An arginine, set on a loop just after a cysteine, is the most distinctive residue of this site, which combines charged side chains with a nonpolar patch. The target is gamma-L-glutamyl-butirosin B gamma-glutamyl cyclotransferase from Roseimaritima, possibly a single domain of it.

Target: MNAEWFFVYGTLKCGQCREMCWPATPLQVQTGFVRGSLIDLVDYPGLLPGEDWVRGEIWQIAAPQVTETLRVLDAIEGYQVAGGSDNLYDRRRVEVYRAMEDRQPTVTAYTYWYVAPHPHSATLVPRSPQRDYLEWPTGETS

Starting 72-residue minibinder: MRRRRRRLNSSEQKAFAIQLRKIYRALRRGGRAEREEAVRELRELYERYKDRLSEPVLRFVERLLRANGLLN

Folding the sequences together gives this model.
Amino acid sequence: MNAEWFFVYGTLKCGQCREMCWPATPLQVQTGFVRGSLIDLVDYPGLLPGEDWVRGEIWQIAAPQVTETLRVLDAIEGYQVAGGSDNLYDRRRVEVYRAMEDRQPTVTAYTYWYVAPHPHSATLVPRSPQRDYLEWPTGETS
Amino acid sequence: MRRRRRRLNSSEQKAFAIQLRKIYRALRRGGRAEREEAVRELRELYERYKDRLSEPVLRFVERLLRANGLLN
């Protein structure tokens, strides 16, 4: 069994409110970029399909801890395999780039795509004035 | 009548996740009153779901309870 990567872009990131929810200490954490778009659901973001760069983190989880990590993250993200339209997020693999300029992805990672209806308060996350990627939180606050 | 096992269905899993996100936000970012409400809601969440969660998820919820003084 190999280690697995998880791409996270919201509350599970280092310094964000759910960082302590990970059931295991990662082997490493690195910056990563995926193609998509982001919505701001006020207290957390959602990853959507799209053509923008989304900046987040890839967390490497050691092989013995992957099953537990999947179970915990699926539960807190409201995902089941056969959940369909009832899921809050869907777990899928995504190609992750180390830099926006790279022609090839670095790793494939699990990530959680937002699939529930968009509440009235949801807004698209804008690009940073100084950068060509989307990131949550959107300001200087963390 | 089956009392042992029924894991959460998709709708229940979604509700669990949404409720837990609200609780966790209030515990981490709320004022005193919001945190006290969140502690009560966390206990209620645990009582509602404890017999229906997988072992890893149950351990996670119990860890959160212990961090907040709700389980010994």

Every structure here is computed, and every verdict on binding is a prediction from a modeled interface rather than a measurement. The binder meets the target mainly through its first and third helices. Each candidate edits the template, the best binder so far.

## Candidate 1

The edits are asparagine 9 to histidine, glutamine 13 to lysine and phenylalanine 60 to aspartate. Binder Asn9 grazes target Gln80, Gln13 rests on target Gly78 and Gln80, and Phe60 covers target Cys21, Val72 and Ile76. The combination is likely a major setback, with no reliable pose. Burying a carboxylate against that nonpolar patch is one plausible cost.

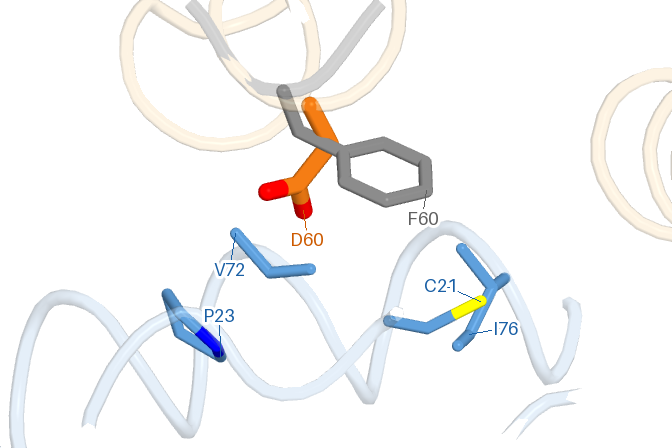
Phenylalanine 60 to aspartate, overlaid on the template pose, with the old side chain gray, the new one orange and target Cys21, Val72 and Ile76 blue. The close-ups each come from a single predicted structure, whose polar contacts are dashed; the description keeps to bonds found in a majority of the models.

## Candidate 2

Serine 10 goes to phenylalanine and arginine 63 to lysine. Binder Ser10 hydrogen-bonds to target Gln80 beside Gly83 and Asp86, while Arg63 bonds to the target's Met20 backbone. This binder is predicted to stick far worse than the template, and its placement is uncertain. A ring may crowd the loop where the hydroxyl fits.

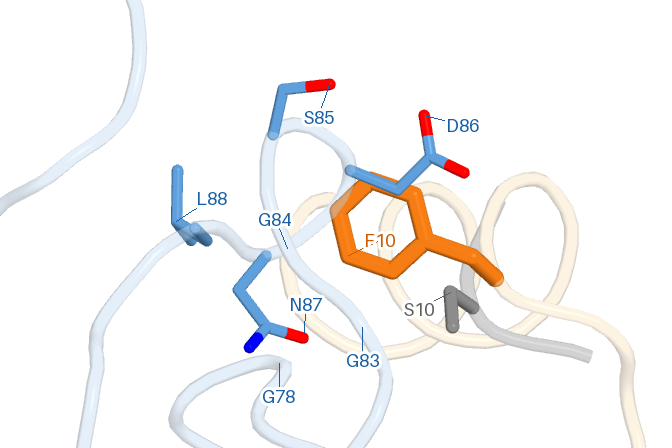
Serine 10 to phenylalanine, overlaid on the template pose near target Gly83 and Asp86.

## Candidate 3

Here glutamine 13 goes to alanine and valine 57 to isoleucine. The glutamine lies against target Gly78 and Gln80, the valine against target Arg71 and Ala75. The variant is predicted to be a much weaker binder, without a dependable pose. Either lost polar reach or added bulk could be responsible.

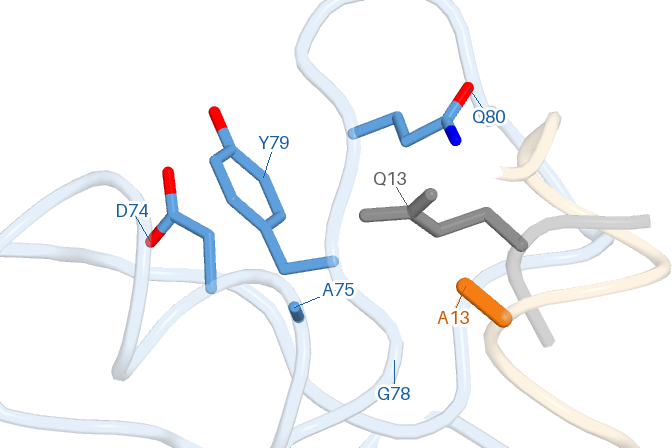
Glutamine 13 to alanine, near target Ala75, Gly78 and Gln80.

## Candidate 4

The edits are lysine 14 to glutamate, arginine 25 to leucine and arginine 28 to glutamine. The original residues respectively touch target Leu88, pair with Asp43 and lean on Cys17. In the model, the set sharply reduces affinity and yields no trustworthy complex. Shedding so much positive charge near target Asp43 and Asp86 may be unfavorable.

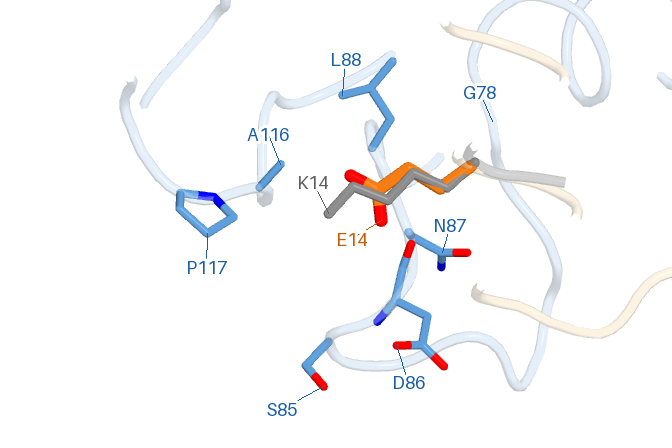
Lysine 14 to glutamate, overlaid on the template pose near target Asp86 and Leu88.

## Candidate 5

Serine 54 goes to isoleucine and proline 56 to alanine. Binder Ser54 brushes target Arg71, and Pro56 sits against target Glu68 and Arg71. Modeling suggests the binder loses affinity. Ile54 now contacts the arginine, but Ala56 hardly reaches the target, and binder Phe16 and Val57 lose contact with target Ala75 and Arg71, respectively. The proline may help seat the third helix.

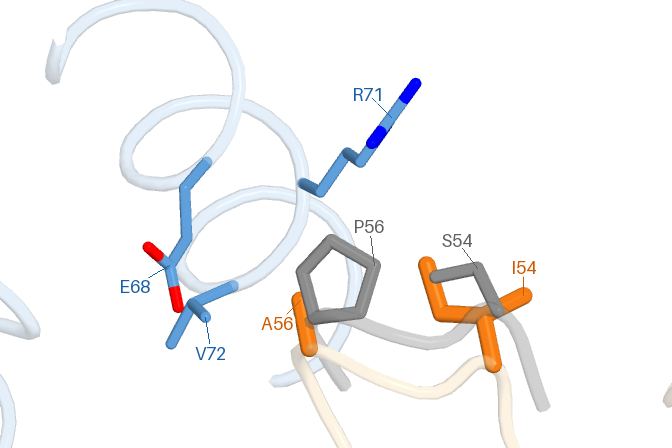
Proline 56 to alanine and serine 54 to isoleucine, by target Glu68, Arg71 and Val72.

## Candidate 6

The edits are serine 11 to lysine and arginine 29 to tyrosine. The serine only skims target Asp86, and the arginine target Gln16 and Cys17. As a result of the pair, predicted affinity increases. Binder Lys11 settles against Asp86 and Tyr29 against Cys17, although binder Arg63 loses its bond to target Met20. Firmer contact at both ends of the first helix probably helps. Both edits enter the template.

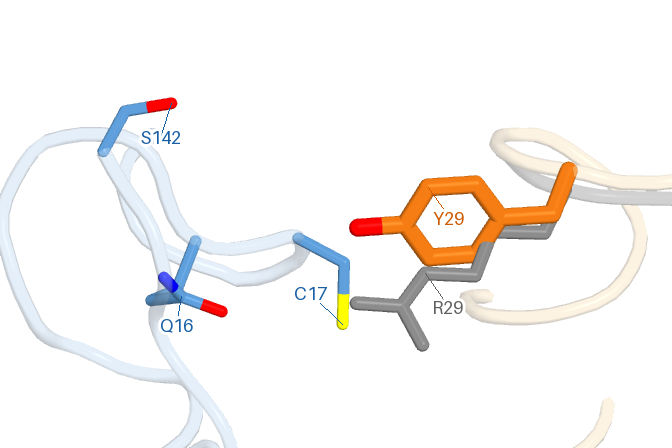
Arginine 29 to tyrosine, beside target Gln16 and Cys17.

## Candidate 7

Leucine 8 goes to alanine and glutamine 13 to aspartate. Binder Leu8 makes a backbone hydrogen bond to target Gln80, and in this template Gln13 bonds to the target's Ala75 backbone. The pair is likely a severe setback, with no convincing pose. Aspartate is shorter and cannot donate that hydrogen bond, which may contribute.

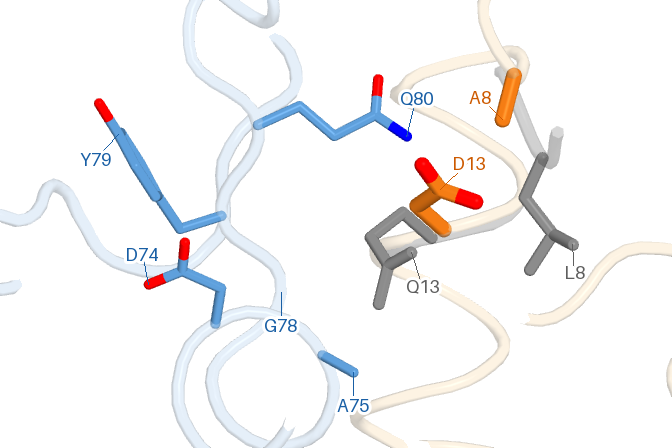
Glutamine 13 to aspartate and leucine 8 to alanine, overlaid on the template pose near target Ala75 and Gln80.

## Candidate 8

Isoleucine 18 goes to glycine and arginine 25 to lysine. The isoleucine just reaches target Leu88, and the arginine forms a salt bridge with target Asp43. This binder is expected to hold on far less well than the template, and no pose is secure. Since lysine keeps the charge, I suspect glycine destabilizes the helix.

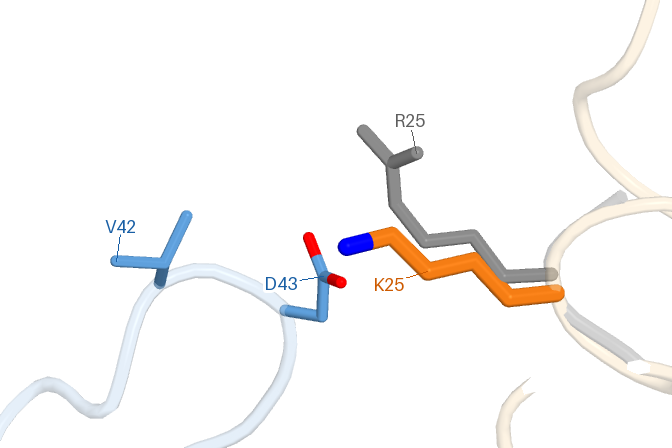
Arginine 25 to lysine, overlaid on the template pose beside target Val42 and Asp43.

## Candidate 9

The edits are arginine 28 to leucine, at the contact with target Cys17, and proline 56 to methionine, at target Glu68 and Arg71. The variant is computed to be a far weaker binder and cannot be placed reliably. Losing the rigid proline may again matter, but so may losing the arginine.

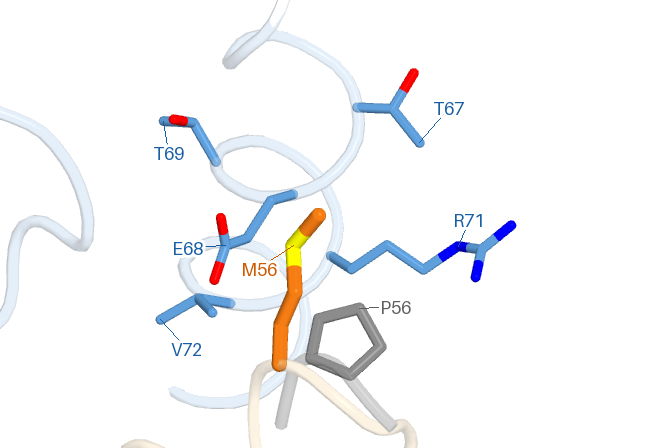
Proline 56 to methionine, overlaid on the template pose by target Glu68 and Arg71.

## Candidate 10

Arginine 21 goes to aspartate and phenylalanine 60 to serine. Binder Arg21 touches target Tyr44 and Tyr89 and pairs with Glu77, but sits close to the like-charged target Arg18. Phe60 covers the nonpolar patch. The change is predicted to be strongly affinity-reducing. Binder Asp21 does form a salt bridge with Arg18, yet Ser60 scarcely meets target Cys21 and Val72. The new ion pair probably cannot repay the lost packing and Glu77 bridge.

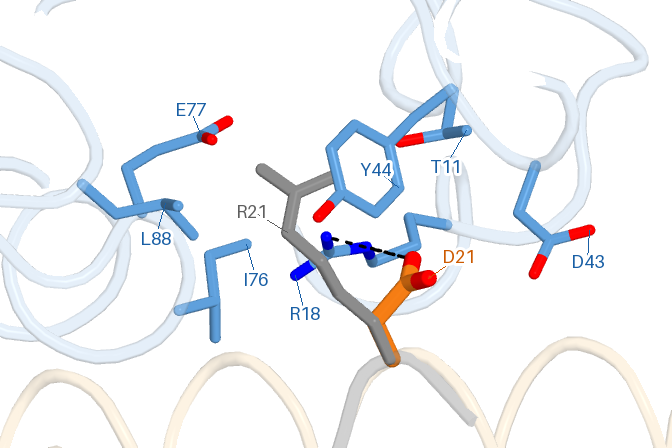
Arginine 21 to aspartate, among target Arg18, Tyr44 and Glu77.

## Candidate 11

The edits are serine 10 to proline, lysine 11 to threonine and glutamine 13 to tyrosine. The original residues respectively bond to target Gln80, rest on Asp86 and bond to the Ala75 backbone. Modeling suggests a large loss of affinity and gives no credible pose. Proline has neither a hydroxyl nor a backbone NH, and tyrosine may be too bulky here.

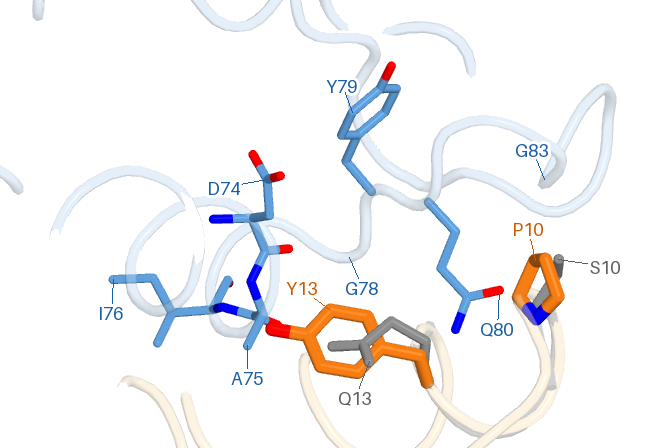
Glutamine 13 to tyrosine and serine 10 to proline, overlaid on the template pose near target Ala75, Gln80 and Gly83.

## Candidate 12

Leucine 8 goes to serine and lysine 11 to asparagine, replacing the partners of target Gln80 and Asp86. With these edits, predicted affinity falls steeply. Neither new residue keeps a lasting contact. Binder Gln13 trades its bond to target Ala75 for one to Gln80, and binder Lys14 picks up the target's Asp86 backbone. This end of the helix seems to slip into a poorer fit.

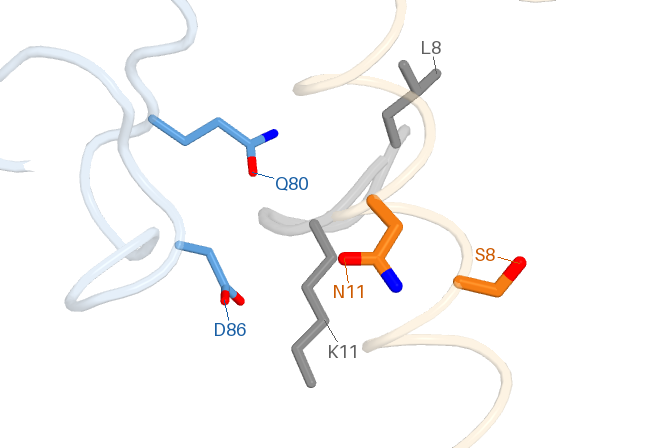
Lysine 11 to asparagine and leucine 8 to serine, near target Gln80 and Asp86.

## Candidate 13

Arginine 21 goes to alanine and tyrosine 24 to methionine. The arginine lies between target Arg18 and Glu77, and the tyrosine against target Arg18 and Cys21. The pair is likely an improvement. Binder Ala21 touches only target Tyr44, while Met24 adds target Met20. Binder Arg28 and Arg63 gain bonds to the target backbone at Gly15 and Met20, respectively. Relieving repulsion and fitting a flexible side chain plausibly outweigh the lost salt bridge. Both edits are kept.

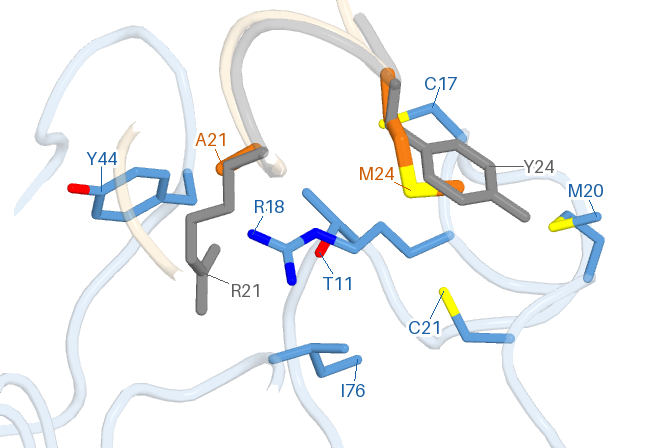
Arginine 21 to alanine and tyrosine 24 to methionine, near target Arg18, Met20, Cys21 and Tyr44.

## Candidate 14

The edits are phenylalanine 16 to tryptophan, glutamine 19 to alanine and phenylalanine 60 to leucine. Binder Phe16 touches target Ala75, Gln19 has no persistent partner, and Phe60 spans target Met20, Cys21, Val72 and Ile76. This binder is predicted to stick better than the template. Trp16 extends to Ile76, Leu60 keeps only Met20 and Cys21, and Ala19 stays clear. Binder Ala17 and Leu20 also give up some packing, so contacts alone do not explain the gain. All three edits carry forward.

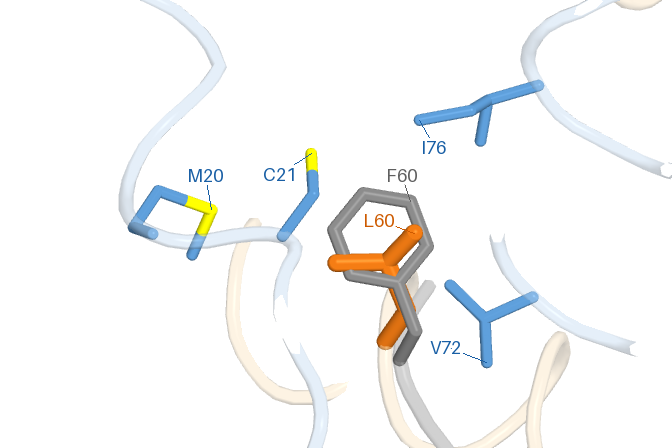
Phenylalanine 60 to leucine, by target Met20, Cys21, Val72 and Ile76.

## Candidate 15

Lysine 22 goes to arginine and arginine 25 to alanine. Both original residues form salt bridges with target Asp43. The variant is predicted to bind about as well as the template, which stays. Binder Arg22 only grazes the aspartate and Ala25 simply rests against it, so these bridges appear to contribute little.

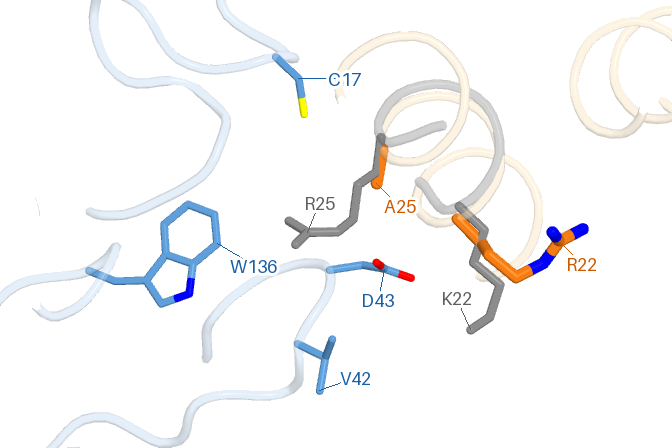
Arginine 25 to alanine and lysine 22 to arginine, near target Asp43.

## Candidate 16

Aspartate 51 goes to asparagine and arginine 63 to lysine. The aspartate has no regular target contact, while the arginine lies against target Met20 and bonds to its backbone. The change is affinity-neutral in the model, and the template stands. Binder Asn51 stays clear and Lys63 preserves the Met20 interactions. That points toward the Ser10 edit as the problem in candidate 2, though the templates differ.

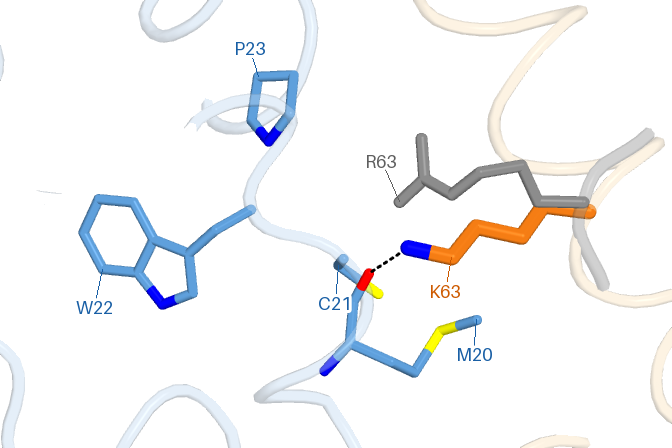
Arginine 63 to lysine, beside target Met20 and Cys21.

## What the target wants

Candidate 14 is the best overall, with a confidently modeled interface and much stronger predicted binding than the start.

Final binder: MRRRRRRLNSKEQKAWAIALAKIMRALRYGGRAEREEAVRELRELYERYKDRLSEPVLRLVERLLRANGLLN

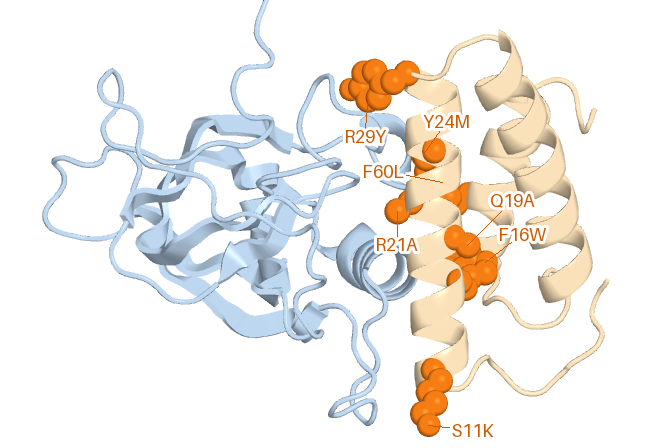
The final complex, target pale blue and binder pale orange, with side chains that differ from the start as orange spheres.

The predictions favor nonpolar cover of target Met20, Cys21, Ala75 and Ile76, supplied by binder Trp16, Met24 and Leu60, with a small alanine at binder position 21 near target Arg18. Around target Gln80 and Asp86, they favor keeping binder Leu8, Ser10, Lys11 and Gln13. Binder Pro56 suits the target helix, and Arg28 and either arginine or lysine at 63 supply hydrogen bonds to the target backbone. Salt bridges to target Asp43 look dispensable.

The models argue against polar residues at binder position 60, bulk or proline at 10, glycine at 18 and replacing Gln13 or Pro56. Because edits always came in groups, each of these preferences remains an inference.